A binder at this site had to reconcile charge with grease. The target, a non-specific serine/threonine protein kinase from an Armatimonadota bacterium (possibly just one domain of it), presented a strand mixing acidic and hydrophobic side chains, a charged helix, and a polar, proline-rich loop. Burying any of these polar groups costs water contacts that a binder has to replace. All structures and binding effects described here were computed, not measured.

Target: MDYQDDVVELRIPRKPEYVSVARLAVSGIAGRMDFSYDEVEDIKLAMGEACTSAMKDVAPEFAASPLTVRYEREAQRLTIEVINPGGARSTSKAPESLPPDEPISRLLMEVLMAEVDVFEDADRNLHVRMVKYASREDE

Starting nanobody: EVQLVESGGGLVQAGGSLGLSCSASGLDLSRYAVGWYRQAPGKQREFVARILRSGRIDYADTVKGRFTISRDNAKNTVYLQMNSLKPEDTAVYYCSSIVGLTDIYWGQGTLVTVSS

Predicted starting complex, target first:
Amino acid sequence: MDYQDDVVELRIPRKPEYVSVARLAVSGIAGRMDFSYDEVEDIKLAMGEACTSAMKDVAPEFAASPLTVRYEREAQRLTIEVINPGGARSTSKAPESLPPDEPISRLLMEVLMAEVDVFEDADRNLHVRMVKYASREDE
Amino acid sequence: EVQLVESGGGLVQAGGSLGLSCSASGLDLSRYAVGWYRQAPGKQREFVARILRSGRIDYADTVKGRFTISRDNAKNTVYLQMNSLKPEDTAVYYCSSIVGLTDIYWGQGTLVTVSS
């Protein structure tokens, strides 16, 4: 019943050089799915942006905690989550603050991927979740 | 500016039901994941439920089957229907959303008290 054997989880140190390992993993997974070359490149770019963003401005108590990149493959969709301990920054006085414009990296991910969600899980880890659908349904 | 406002809290007997609302200004909730959290006196804030932009829903194990999260895009509002309430559900309930990639916004909270 549970499709956990279609799940790959990768833990990477918070160093930019390890984003290439995550790209290799997603290339291998997406390459076995019905994605075009350009779609695989879009997936790699979007995931890379999420990983790189997760490595910026890390609170010192989380600097040794690795990022988890979770890949979930289903028949017609690939879900990628970048899971970032301590990633959310609380806005302490939301009513007085004007929000910044959406950062370019989130906008880029939303252009490249069919779905983008950002949320905090029960353990206070920040998730950037992205979904790409295999091309047949988008045609 | 972004504001999230919870409402619907109150006193209810164990076994009863309560519906909470989270309304937003300055943010189109249909474009973001929205979560409900709660904080009981002397405890850390804990996750209750979340609805993603896609419509995917997650619940904490302690509330599965009793609570239902939903979204009304026309009213820019997210709801938490709480049924079969227990005294341990007593807490201040907060809604939240994350804007951009890191900035979490919280409402002011609404108190739910479940008497035995």
């Amino acid at each position: 019943m549970d499709y956990q054997d279609d799940v790959v989880e990768l833990r990477i140190p918070r160093k930019p050089e390890y984003v290439s390992v995550a790209r290799l993993a997603v290339s291998g997974i997406a390459g076995r799915m019905d994605f075009s070359y350009d779609e695989v490149e879009d997936i790699k770019l979007a995931m890379g942006e999420a990983c790189t963003s997760a490595m910026k401005d890390v609170a010192p108590e989380f600097a040794a905690s690795p990022l988890t990149v979770r890949y979930e493959r289903e028949a017609q969709r690939l879900t990628i989550e970048v899971i970032n301990p301590g990633g959310a920054r609380s806005t302490s006085k939301a009513p007085e603050s004007l929000p910044p414009d959406e950062p370019i990296s989130r906008l880029l991910m939303e252009v490249l991927m069919a779905e983008v969600d950002v949320f905090e899980d029960a353990d206070r880890n920040l998730h950037v979740r992205m979904v790409k659908y295999a091309s047949r349904e988008d045609e | 500016e972004v504001q999230l406002v919870e409402s619907g809290g109150g006193l209810v007997q164990a076994g009863g039901s309560l519906g909470l609302s989270c309304s937003a200004s300055g943010l189109d909730l249909s474009r973001y994941a929205v979560g409900w959290y709660r904080q009981a006196p002397g405890k850390q804030r804990e996750f209750v439920a979340r609805i993603l932009r896609s419509g995917r829903i997650d619940y904490a194990d302690t509330v599965k089957g009793r609570f239902t999260i939903s979204r009304d895009n026309a009213k820019n509002t997210v709801y938490l229907q709480m049924n079969s309430l227990k005294p341990e559900d007593t807490a201040v309930y907060y809604c939240s959303s994350i804007v951009g990639l890191t900035d979490i916004y919280w409402g002011q909270g609404t108190l739910v008290t479940v008497s035995s």

Numbering runs sequentially along each chain rather than by an antibody scheme. Initially, the nanobody's CDR2 lay against the target strand around D117 and F119, CDR1 reached the helix at R106 and E110, and CDR3 touched strand, helix and loop. Each variant was compared with the incumbent, the best design so far.

## Variant 1: I104→F

Binder I104, in CDR3, rested on target A88 and S90 and made backbone hydrogen bonds with R89 and T91. I104→F underperformed in silico and was dropped. No reliable pose emerged, but a rigid ring may have been hard to fit beside that backbone pairing.

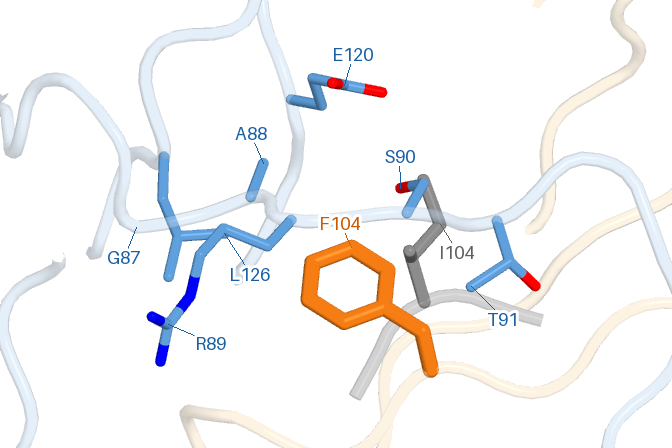
I104→F near target A88, R89, S90 and T91, with the old side chain gray, the new one orange and target residues blue. Dashes in these pictures mark polar contacts in a single prediction; some don't hold up in repeat predictions, and the text doesn't count them.

## Variant 2: Y105→F

This substitution removed the hydroxyl from CDR3's Y105, which lay against target T91 and A94. Predicted affinity was essentially unchanged, and the incumbent stayed. The ring now met target P99, and the hydroxyl appeared dispensable.

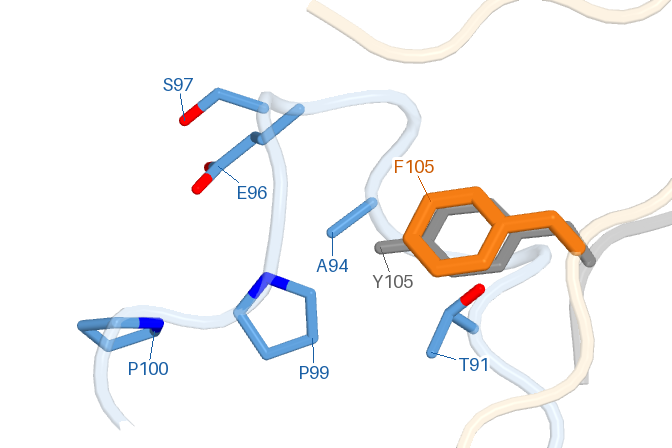
Y105→F with target T91, A94 and P99.

## Variant 3: L52→K

In CDR2, L52 covered target D117, F119 and R129. The calculation neither favored nor disfavored lysine, so leucine remained. The variant's placement was uncertain, leaving no contacts to explain the tie.

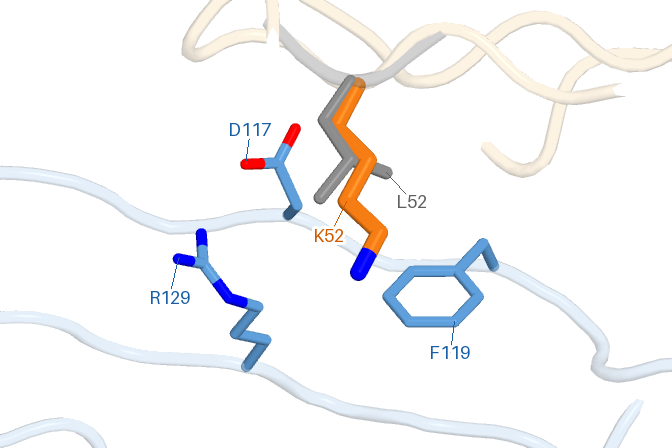
L52→K, laid onto the earlier design's pose, with target D117, F119 and R129.

## Variant 4: L101→P

CDR3's L101 leaned on R106 and M109 of the target helix. The proline variant was predicted to bind more weakly and was set aside. It could not be placed with confidence; proline probably gave up hydrophobic reach while constraining the backbone.

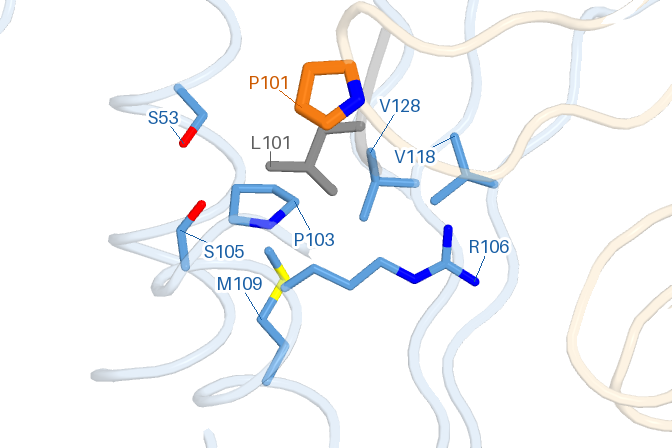
L101→P, laid onto the earlier design's pose, with target R106 and M109.

## Variant 5: D103→W

Binder D103, also in CDR3, only grazed target R89 and T91. D103→W outperformed the incumbent in silico and replaced it. The indole spread across target R89, T91, P95, L98 and P99. Binder V99 also reached target L98, and the backbones of binder L101 and T102 bonded to target E102, though binder Y105 left T91. The gain likely came from covering nonpolar loop surface that a small carboxylate could not use.

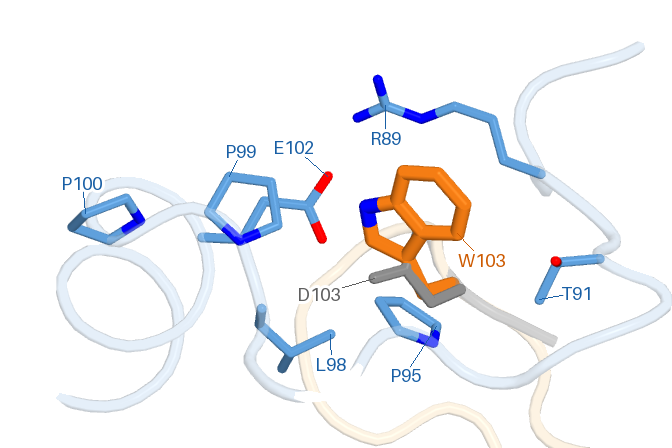
D103→W with target R89, T91, P95, L98 and P99.

## Variant 6: I104→Q

In the new incumbent, binder I104 touched target A88 and paired its backbone with R89. Glutamine was predicted to improve binding and was carried forward. It kept both contacts, paired with the backbone of target T91, and hydrogen-bonded to target E120. A slender, flexible side chain with a polar tip seemed to suit this spot better than isoleucine or phenylalanine.

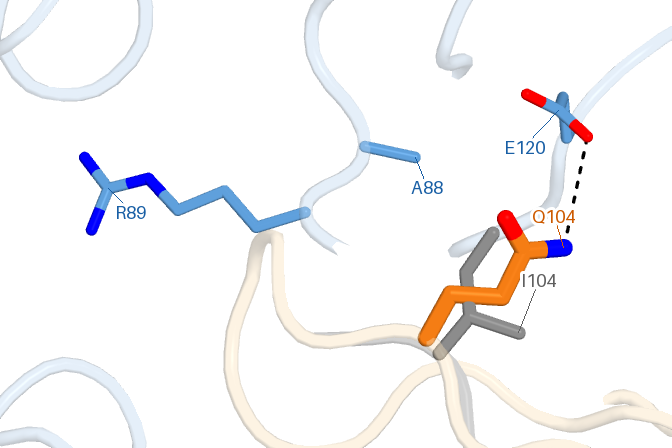
I104→Q with target A88, R89 and E120.

## Variant 7: Y105→V

Binder Y105 was by now back against target T91. Valine made no appreciable difference to predicted binding and was not adopted. It touched target A94 instead, while framework W106 gained a hydrogen bond to target S90. The position apparently did not need a ring.

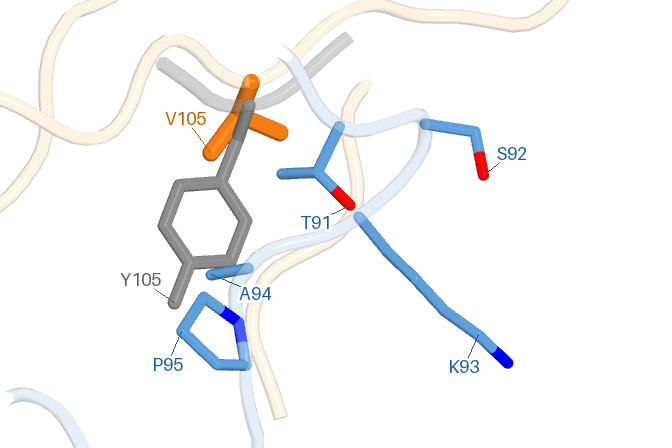
Y105→V with target T91 and A94.

## Variant 8: Q104→T

Binder Q104 held target A88, the backbones of R89 and T91, and E120. With threonine, predicted affinity was lower, so glutamine stayed. Only a faint contact with T91 survived, and binder I98 lost target L126. Polarity alone seemed insufficient: threonine was probably too short to reach E120.

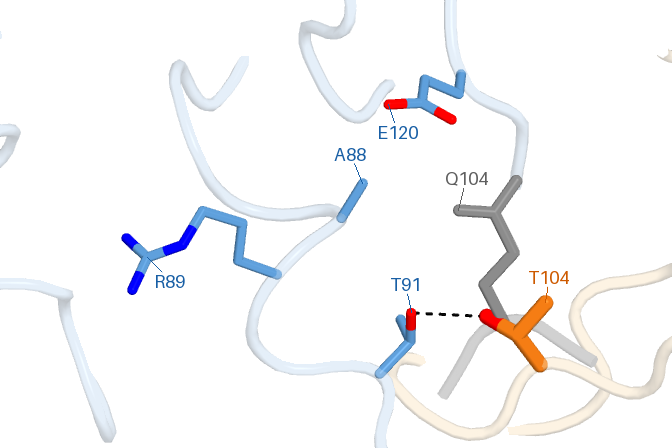
Q104→T with target A88, R89, T91 and E120.

## Variant 9: L101→E

Binder L101 lay against target E102, R106 and M109, its backbone bonded to E102. The calculation strongly disfavored glutamate, and the incumbent stood. There was no trustworthy pose, but putting a charge against methionine and near another glutamate was plausibly costly, despite the neighboring arginine.

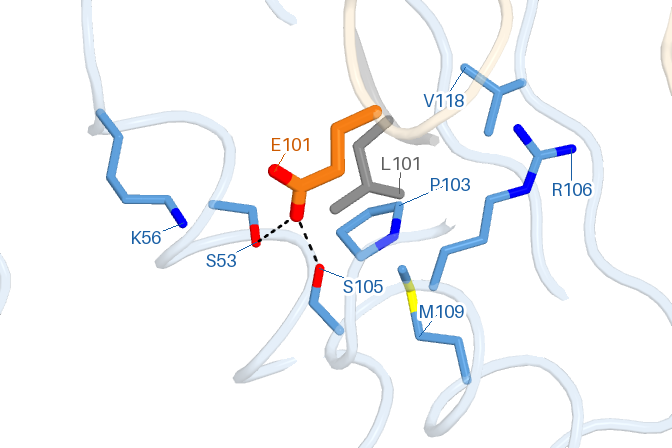
L101→E with target S53, S105, R106 and M109.

## Variant 10: R56→K + T102→Y + W103→D + Q104→F

CDR2's R56 sat near the like-charged target R129. In CDR3, T102 engaged target R89 and E102, W103 lay on R89 and T91, and Q104 linked that loop to E120. The combination was predicted to bind far more weakly and was discarded. It gave no dependable pose. Undoing both earlier gains probably contributed, but no substitution could be blamed individually.

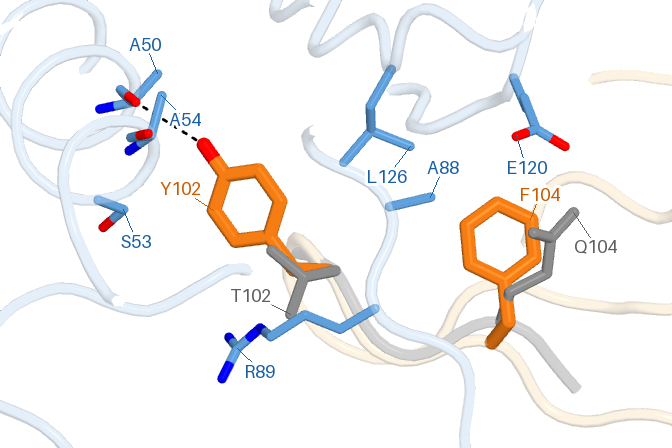
T102→Y + Q104→F with target A88, R89, E120 and L126.

## Variant 11: V99→W

CDR3's V99 just brushed target R106. Tryptophan performed about equally in silico, and valine stayed. The ring settled on target E102, and binder R31 gained a salt bridge to that residue. However, R31 also approached the like-charged target R106, to which binder I98 lost a backbone hydrogen bond. These changes may have canceled.

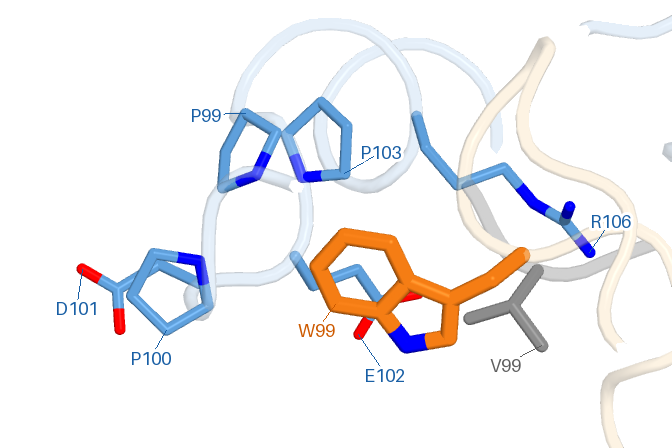
V99→W with target P99, E102 and R106.

## Variant 12: R31→N + S54→T + L101→A + T102→N

CDR1's R31 formed a salt bridge with target E110, and CDR2's S54 skimmed E115 and D117. Binder L101 covered target E102, R106 and M109, while binder T102 bonded to R89 and E102. Predicted affinity was much lower, and the set was rejected. The pose was unresolved; losing a salt bridge and the leucine together was a plausible cause, though neither was isolated here.

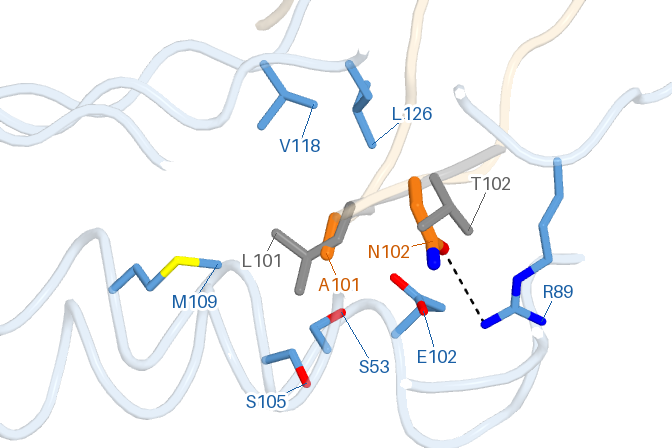
L101→A + T102→N with target R89, E102 and M109.

## Variant 13: A33→E + R53→A + T102→N + Y105→V

CDR1's A33 lightly touched target D117, V118 and F119. CDR2's R53 made a salt bridge with target E110 and a backbone bond to D117. Binder T102 engaged target R89 and E102, and binder Y105 rested on T91. The calculation favored this combination, which became the incumbent.

Binder E33 remained a marginal contact, A53 kept only the backbone bond, N102 held target R89 but released E102, and V105 had no stable partner. Binder S54 gained backbone and side-chain hydrogen bonds to target D117, and binder R31 a salt bridge to target E102. Framework contacts with target E120 and A122 disappeared, as did binder I98's bond to R106. The new bonds may have outweighed the losses, but the contacts did not clearly explain the result or credit any one substitution.

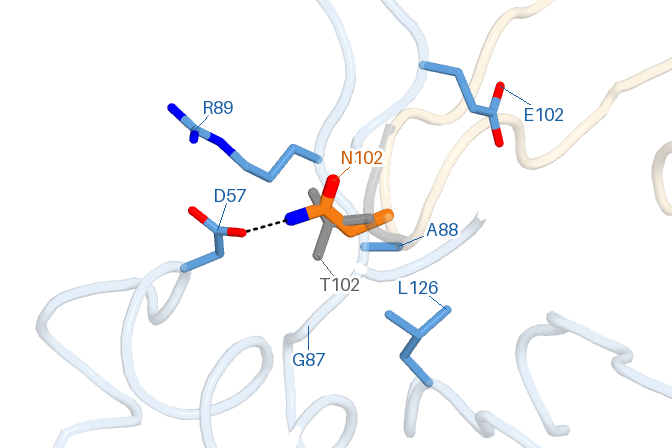
T102→N with target A88, R89 and E102.

## Variant 14: S54→G

Binder S54 now bonded to target D117 through both backbone and hydroxyl. Glycine was predicted to impair binding and was not kept. It scarcely reached D117, and binder R31 lost its bridge to target E102, although binder I98 gained target V118. The serine probably helped anchor CDR2 to the strand.

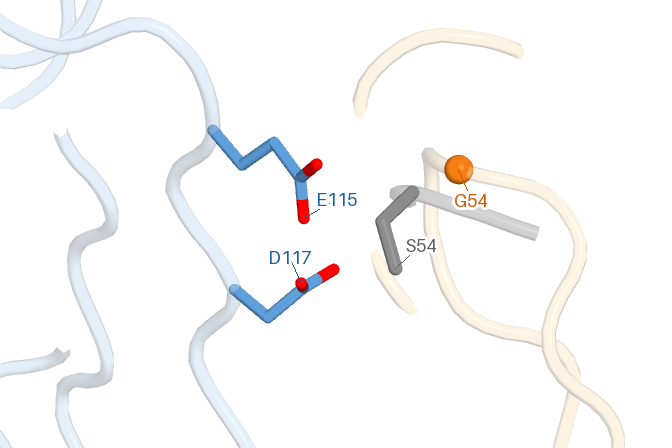
S54→G with target E115 and D117.

## Variant 15: L101→E

In this background, binder L101 still rested on target R106 and M109. The glutamate variant underperformed in silico, so leucine remained. Glutamate hydrogen-bonded to target S53 and S105 and touched P103, while binder I98 gained target V118. Those bonds apparently could not repay desolvating a charge and abandoning leucine's helix contacts.

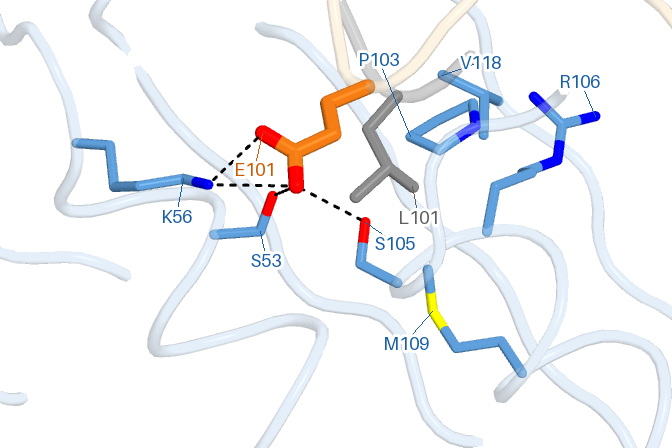
L101→E with target S53, P103, S105, R106 and M109.

## Variant 16: V99→W

Binder V99 had no persistent target contact in this incumbent. With tryptophan, the design was predicted to bind more tightly, and it took over. The indole lay on target P99 and E102, and binder I98 exchanged target E120 for V118. Unlike in variant 11, the ring reached the proline, and I98's bond to R106 was already gone, which may explain the different outcome.

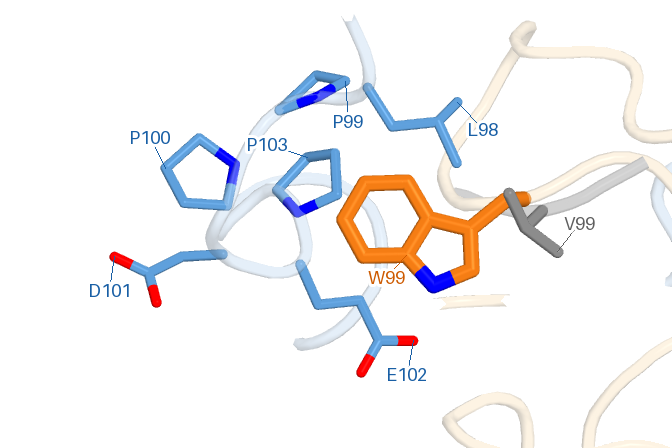
V99→W with target L98, P99 and E102.

## What the target wants

Variant 16 was the best design overall, with a confidently modeled interface and far higher predicted affinity than the start. It carried A33→E + R53→A + V99→W + T102→N + D103→W + I104→Q + Y105→V.

Final nanobody: EVQLVESGGGLVQAGGSLGLSCSASGLDLSRYEVGWYRQAPGKQREFVARILASGRIDYADTVKGRFTISRDNAKNTVYLQMNSLKPEDTAVYYCSSIWGLNWQVWGQGTLVTVSS

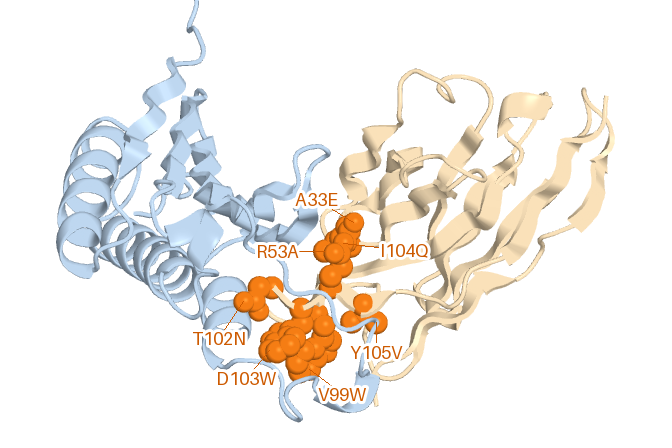
The final complex, target pale blue and binder pale orange, with side chains that differ from the start as orange spheres.

The predictions favored broad aromatic cover on the target's proline-rich loop, from tryptophan at binder 103 and, in the right background, at 99. They favored leucine at binder 101 against target R106 and M109, and serine at 54 bonding to target D117. Glutamine was preferred at binder 104, where the backbone paired with target R89 and T91, although its bond to E120 was absent from the final model. That model also had binder R31 bridging target E102 and E110, and I98 on target V118, F119 and L126, neither tested by a single substitution. Binder 105 was tolerant.

The calculations argued against glutamate or proline at binder 101, phenylalanine or threonine at 104, and glycine at 54. Polar side chains were favored where they could reach a partner, but not at the price of hydrophobic contact with the helix.